# Shaping a minibinder against a DUF6309 family protein

A tryptophan stands out from a helix of this target, a DUF6309 family protein from Nocardiopsaceae, with two more tryptophans nearby and acidic residues around the site. The binder is a helical miniprotein of 74 residues.

Target sequence: MKTIATVTPDDVLRRFRATHPVSDEVSRRTNEYAEGILDLASRQLGGTWHRVALDREDVLATVLPWHTGEGGELVLVDPEGTTVADAVDTLSSWEGRYIESNPVCWGKLAWHAAADPSPVFLSSSAVDHPYYERLERTDALTHLDGLHRMLAWALWGRLPDGPRLEAYVAGPL

Starting binder: MITRKEKSQLSREIKKAVKKAANGEISVDELIEELKKVLEYLEKNDPNTKSGKALIKTLKAIIATLEKGKEENQ

Co-folded model of the target and the binder:
Amino acid sequence: MKTIATVTPDDVLRRFRATHPVSDEVSRRTNEYAEGILDLASRQLGGTWHRVALDREDVLATVLPWHTGEGGELVLVDPEGTTVADAVDTLSSWEGRYIESNPVCWGKLAWHAAADPSPVFLSSSAVDHPYYERLERTDALTHLDGLHRMLAWALWGRLPDGPRLEAYVAGPL
Amino acid sequence: MITRKEKSQLSREIKKAVKKAANGEISVDELIEELKKVLEYLEKNDPNTKSGKALIKTLKAIIATLEKGKEENQ
Repeated sequence: MKTIATVTPDDVLRRFRATHPVSDEVSRRTNEYAEGILDLASRQLGGTWHRVALDREDVLATVLPWHTGEGGELVLVDPEGTTVADAVDTLSSWEGRYIESNPVCWGKLAWHAAADPSPVFLSSSAVDHPYYERLERTDALTHLDGLHRMLAWALWGRLPDGPRLEAYVAGPL
Repeated sequence: MITRKEKSQLSREIKKAVKKAANGEISVDELIEELKKVLEYLEKNDPNTKSGKALIKTLKAIIATLEKGKEENQ
């Protein structure tokens, strides 16, 4: 991971909005939820953010919090969390079962496999929120927004050897 | 009605198309069109079985998700 700059919460929010356009009510509410999590991280972790460049190892080691699916029987990330690397192994072990039970989530993976990369938003420690409260790891970069992007890049071989993936990290490095 | 082997082959074709799009070999538009051809095939050949209906529903959700991603990034 290469640190590029210290940035403000306003800089992060502008970058988030620039890369998360709103086309309908669903995307508006999804963005509002994510912005709420970013604001929470700003408030809880001292109001400092870092613009960084991630490599493959940085992304694979990132902690994913509890991710509730589409009501299917396959839960990708339990409340204790997992790394991107372990979640990719889990997805691979399920073969075609995930696409059947979670077709919208799988469609997001396919979209991000094909789309130009956009920044992900992380924290240096877990935030105080129900989706993070049971995490077993608190000493790694933790996902705030960008789960499907990171998983898609890992699944379809788009993670770079050098630090080239734009990300924003709330809290001290 | 289509067989289990044919459904498995369709799944592999979908994953291959996504890989091609990820590699830049086809565009997102071309990926969506390939998936729509699979959907048309299913609607014509297996629309009324439980497994056919489930696969059609799944594929419609995937296509809608891809189209929304494309729309939001234009």

All structures here are predictions, and every effect on binding is computed from them rather than measured. Each candidate is made from the best design so far and compared with it. Residues belong to the binder unless marked as the target's.

## The acidic loop and the central helix

Problem: What does E72R do near the end of binder helix 3?

Solution: It is predicted to be neutral and is not kept. E72 hydrogen-bonds to target S23 and S27 but sits near the like charge of target D24. Arginine removes that repulsion and trades those bonds for one to the backbone of target P21, so gains and losses may cancel.

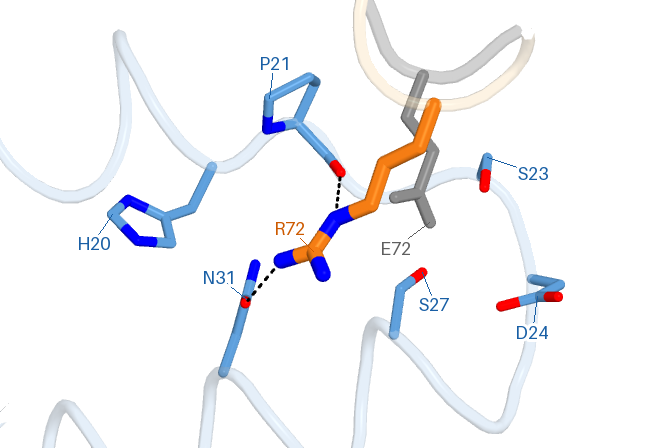
E72R near target P21, S23, D24 and S27, with the old side chain gray, the new one orange and target residues blue. Here and below, any dashes link polar atoms that lie close in one sampled model; the text goes by what most predictions agree on, which may be fewer bonds.

Problem: How do A22S in helix 1 and K68E and E72L in helix 3 fare together?

Solution: Computed binding goes down, and the changes are dropped. S22 keeps alanine's contacts, but E68 turns a salt bridge with target D24 into a meeting of like charges. L72 rests on target P21 and S23 without glutamate's hydrogen bonds. Either polar loss could contribute.

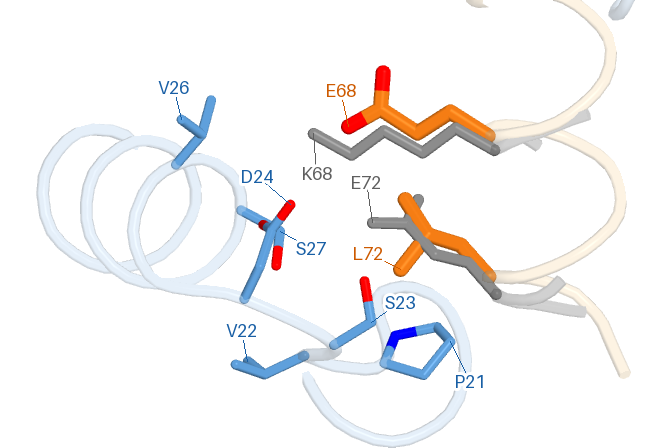
E72L and K68E beside target P21, S23, D24 and S27.

Problem: What follows from combining A21M, I62R and L66F?

Solution: The candidate comes out far behind in the prediction and is discarded. Originally A21 grazes target A114, I62 lies against target W106, and L66 covers target A110 and W111. The variant cannot be placed reliably, so its contacts are unknown, though burying a charge at 62 is a plausible cause.

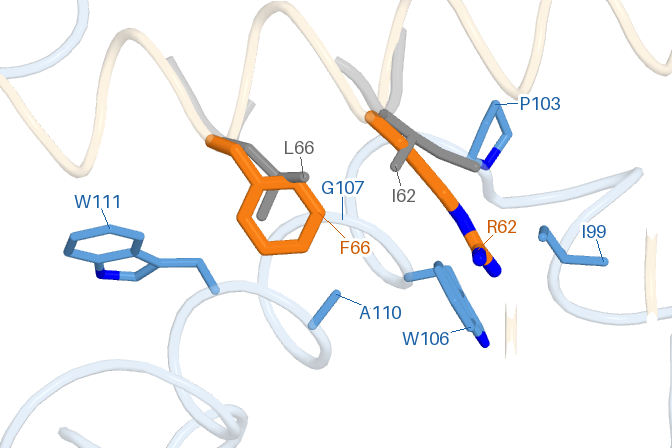
L66F and I62R, laid onto the earlier design's pose, with target W106, A110 and W111.

Problem: What happens when G69E adds a side chain to helix 3?

Solution: Predicted affinity is higher, and G69E is carried forward. Glycine scarcely reaches target W111, whereas glutamate lies against it, and T65 gains contact with target V104. Covering more of the ring probably helps, as may replacing a flexible glycine within a helix.

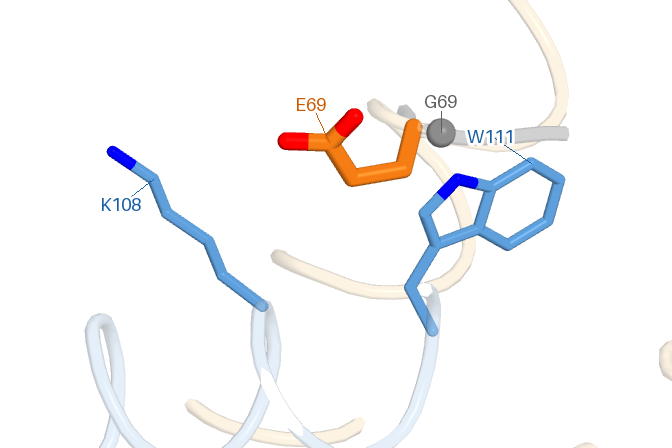
G69E with target K108 and W111.

Problem: How does K68Y compare with the best design so far?

Solution: It comes out level in the prediction, so K68 stays. Tyrosine replaces the salt bridge to target D24 with a hydrogen bond and packing, while E72 loses its packing against target S23. The salt bridge seems replaceable when other contacts compensate.

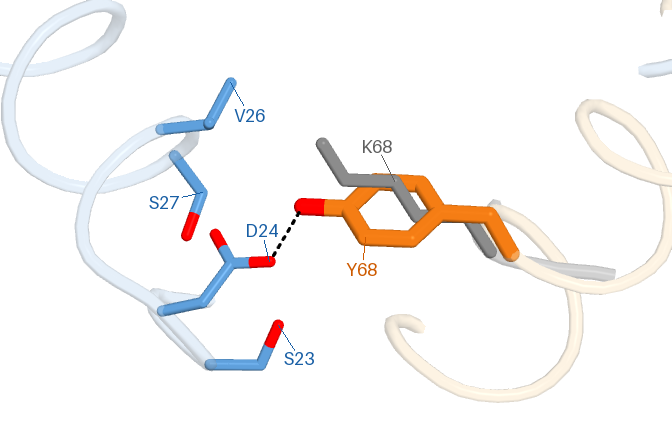
K68Y beside target S23, D24 and S27.

## Helices 1 and 3 across the site

Problem: What is the effect of S11K and K19Q in helix 1, with N73H in helix 3?

Solution: The set is predicted to be beneficial, and all three changes are kept. Where serine hardly meets target I99, K11 lies along target I99 and E100 and forms a salt bridge with the latter. Q19 preserves the contacts with target W156, and H73 reaches target P21 as well as W111. The added reach at 11 and 73 may explain the gain, but neither is tested alone.

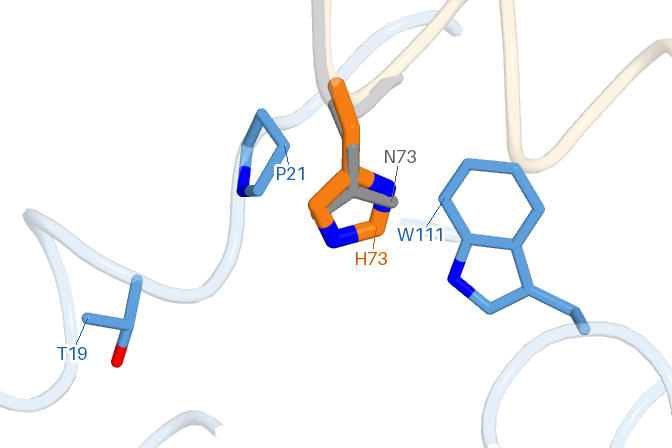
N73H with target T19, P21 and W111.

Problem: Where do K15M, A61R and K68L leave the design?

Solution: Predicted affinity is lower, and none is retained. M15 exchanges a hydrogen bond to the backbone of target E95 for contact with target W106 and W156. R61 still meets target P103, while L68 gives up the salt bridge to target D24. The new nonpolar contacts may not repay the polar losses.

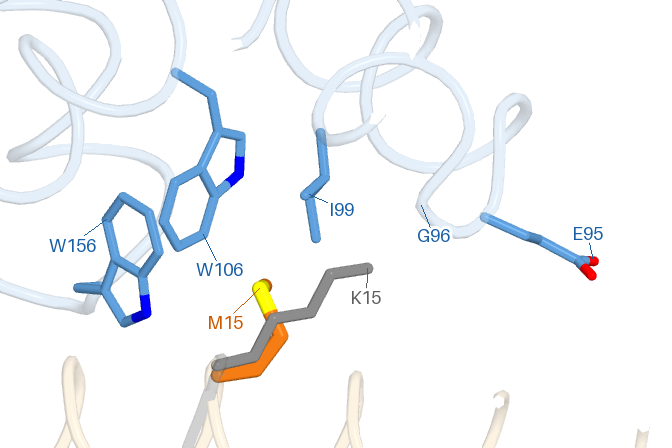
K15M among target E95, W106 and W156.

Problem: What about Q19V, V28Y and I62D, one in each helix?

Solution: Computed binding goes down sharply, and the candidate is set aside. Beforehand, Q19 bonds to the backbone of target W156, V28 touches target W111, and I62 nestles among target I99, P103 and W106. No trustworthy arrangement emerges afterward. A charge at the nonpolar position 62 is again suspect, although the other changes may share the blame.

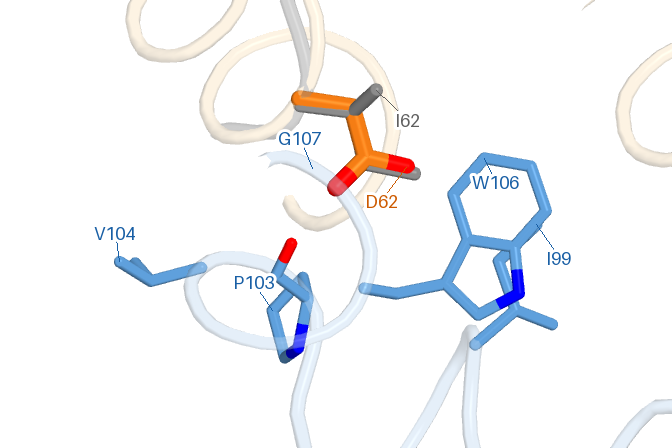
I62D, superimposed on the earlier design's pose, with target I99, P103 and W106.

Problem: How does the binder respond to K11N, E72Y and H73K?

Solution: It comes out behind in the prediction, so the earlier residues remain. The shorter N11 loses target I99 and the salt bridge to target E100. Y72 touches target S23 and S27 without hydrogen-bonding to them, and K73 keeps target W111 but loses P21. Any of these losses could matter.

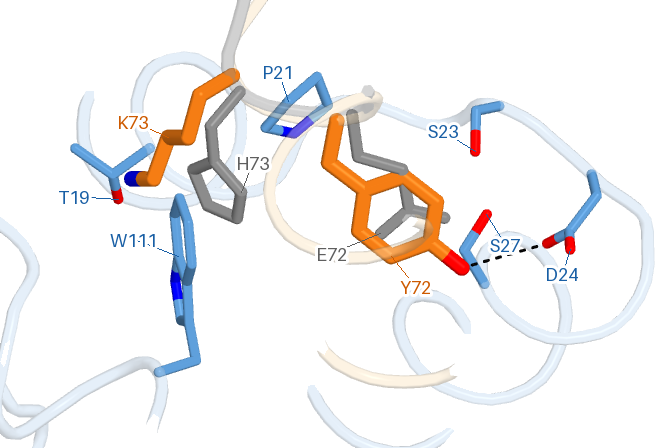
E72Y and H73K near target P21, S23, S27 and W111.

## Around the target's tryptophans

Problem: What does L66Q do by itself in helix 3?

Solution: It is predicted to be deleterious, and leucine stays. Glutamine still touches target W111 and adds a hydrogen bond to the backbone of target G107, but loses target A110. This patch appears to prefer nonpolar packing, perhaps because one bond cannot repay stripping water from an amide.

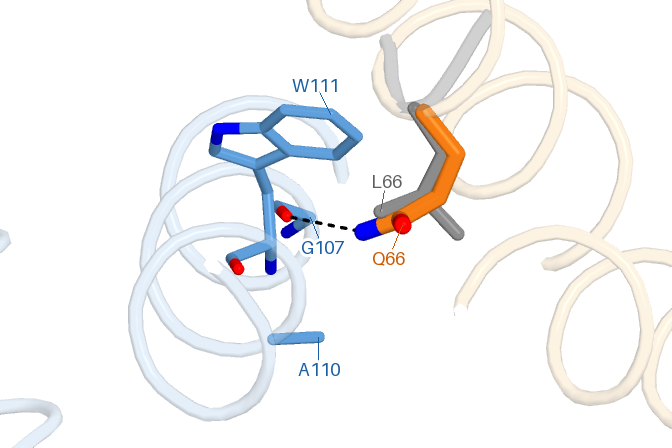
L66Q with target G107, A110 and W111.

Problem: What comes of I14T in helix 1?

Solution: Computed binding is about the same, and the change is not adopted. Threonine meets target W106 as isoleucine does, although A22 loses contact with target W156. Position 14 apparently tolerates a smaller, more polar side chain.

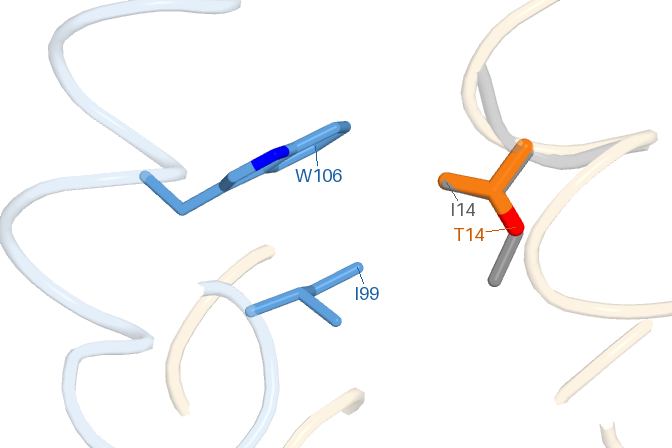
I14T beside target I99 and W106.

Problem: How do I14M, A61T and K70Y perform as a group?

Solution: They come out ahead in the prediction and join the best design so far. M14 stays on target W106, T61 extends from target P103 to V104, and Y70 replaces lysine against target W111. Broader coverage and contact between aromatic rings may outweigh the packing lost at A22 and I62, but no single change can be credited.

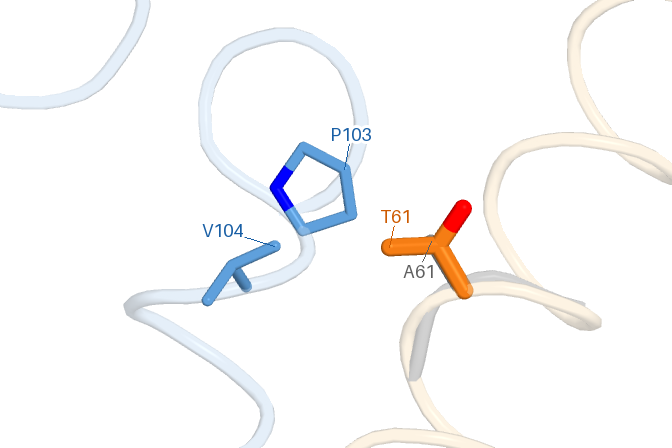
A61T with target P103 and V104.

Problem: What happens with E69F in helix 3?

Solution: Predicted affinity holds steady, so E69 remains. Phenylalanine keeps target W111 and adds target K108, while T65 loses its own contact with that lysine. The packing seems to be redistributed with no net benefit.

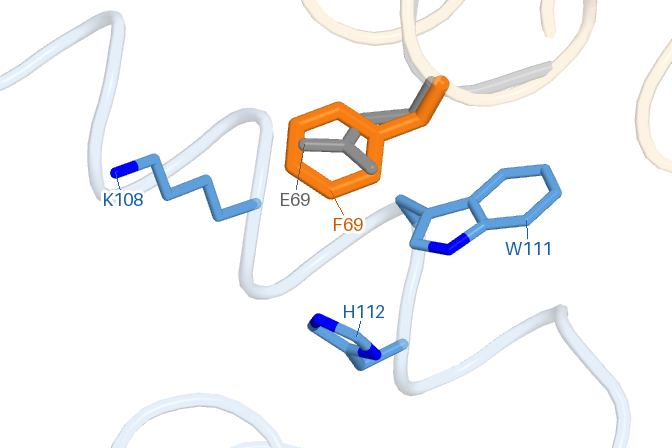
E69F near target K108, W111 and H112.

## The central helix and its flank

Problem: What is the result of V18L, T65V and K68Q?

Solution: Predicted affinity is much lower, and the set is rejected. Unlike valine, L18 misses target W106, and K11 loses its packing along target G96, I99 and E100. V65 keeps threonine's neighbors, while Q68 trades the salt bridge to target D24 for a hydrogen bond. The larger leucine may displace helix 1, though its effect is not isolated.

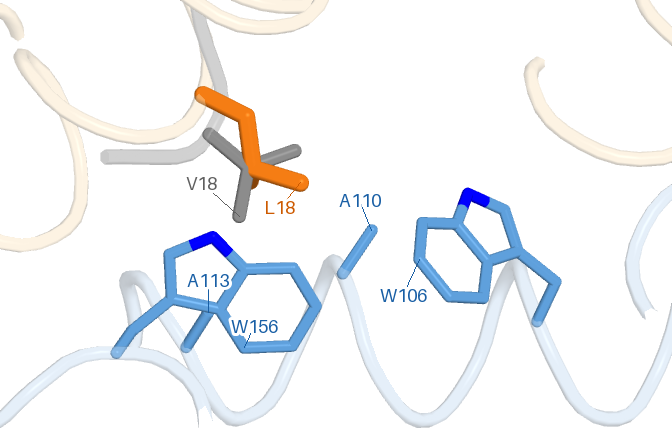
V18L among target W106, A110, A113 and W156.

Problem: How does helix 3 take T65M, L66F and E69W?

Solution: The combination is predicted to be strongly deleterious and is not kept. M65 loses target K108, W69 picks it up, and F66 adds target G107. Elsewhere, V18 leaves target W106 and T61 leaves target P103 and V104. Three enlarged side chains so close together may prevent the binder from seating as before.

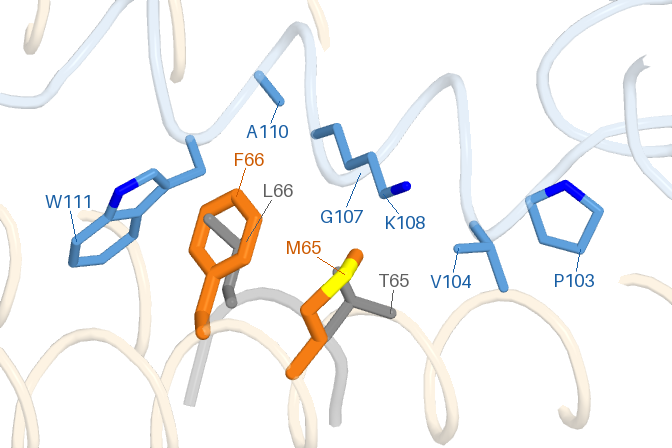
T65M and L66F with target V104, G107, K108, A110 and W111.

Problem: What do K11Y, T58A and Y70H do together?

Solution: They are predicted to be neutral and are not carried forward. Y11 covers the same target residues as lysine, with a hydrogen bond to target E100 in place of the salt bridge, which K7 now supplies. A58 shifts from target I99 to E100 and P103, and H70 stays on target W111. These exchanges appear roughly equivalent.

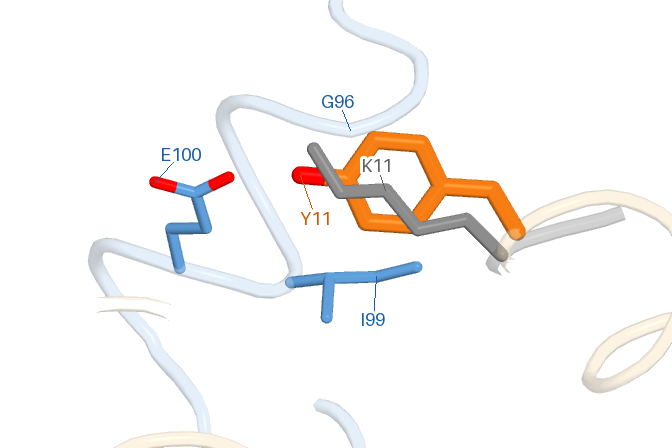
K11Y beside target G96, I99 and E100.

## The whole interface

The best design overall carries S11K, I14M, K19Q, A61T, G69E, K70Y and N73H. It comes out far ahead of the start in the prediction, with a confidently modelled interface.

Final binder: MITRKEKSQLKREMKKAVQKAANGEISVDELIEELKKVLEYLEKNDPNTKSGKALIKTLKTIIATLEKEYEEHQ

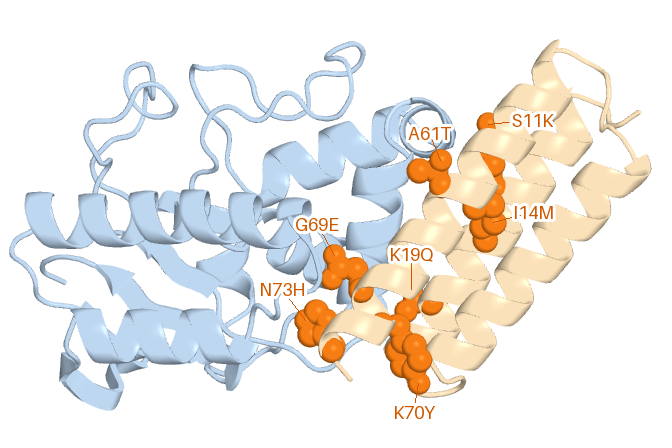
The final complex, with the target pale blue, the binder pale orange and side chains that differ from the start as orange spheres.

The predictions favor a compact nonpolar center, with V18, I62 and L66 together covering target W106, A110, W111 and W156. Around it, they favor a side chain at 69 that reaches target W111, where glutamate serves as well as phenylalanine. M14, T61, Y70 and H73 fit this surface too, though their support comes from combined changes.

At the edges, the favored designs pair packing with polar bonds: lysine or tyrosine at 11 for target E100, either one at 68 for target D24, and a hydrogen-bonding residue at 72. The predictions argue against glutamine at 66. Less certainly, because the changes come in groups, they also disfavor a charge at 62, an acid facing target D24, and extra bulk at 18 or across 65, 66 and 69 at once.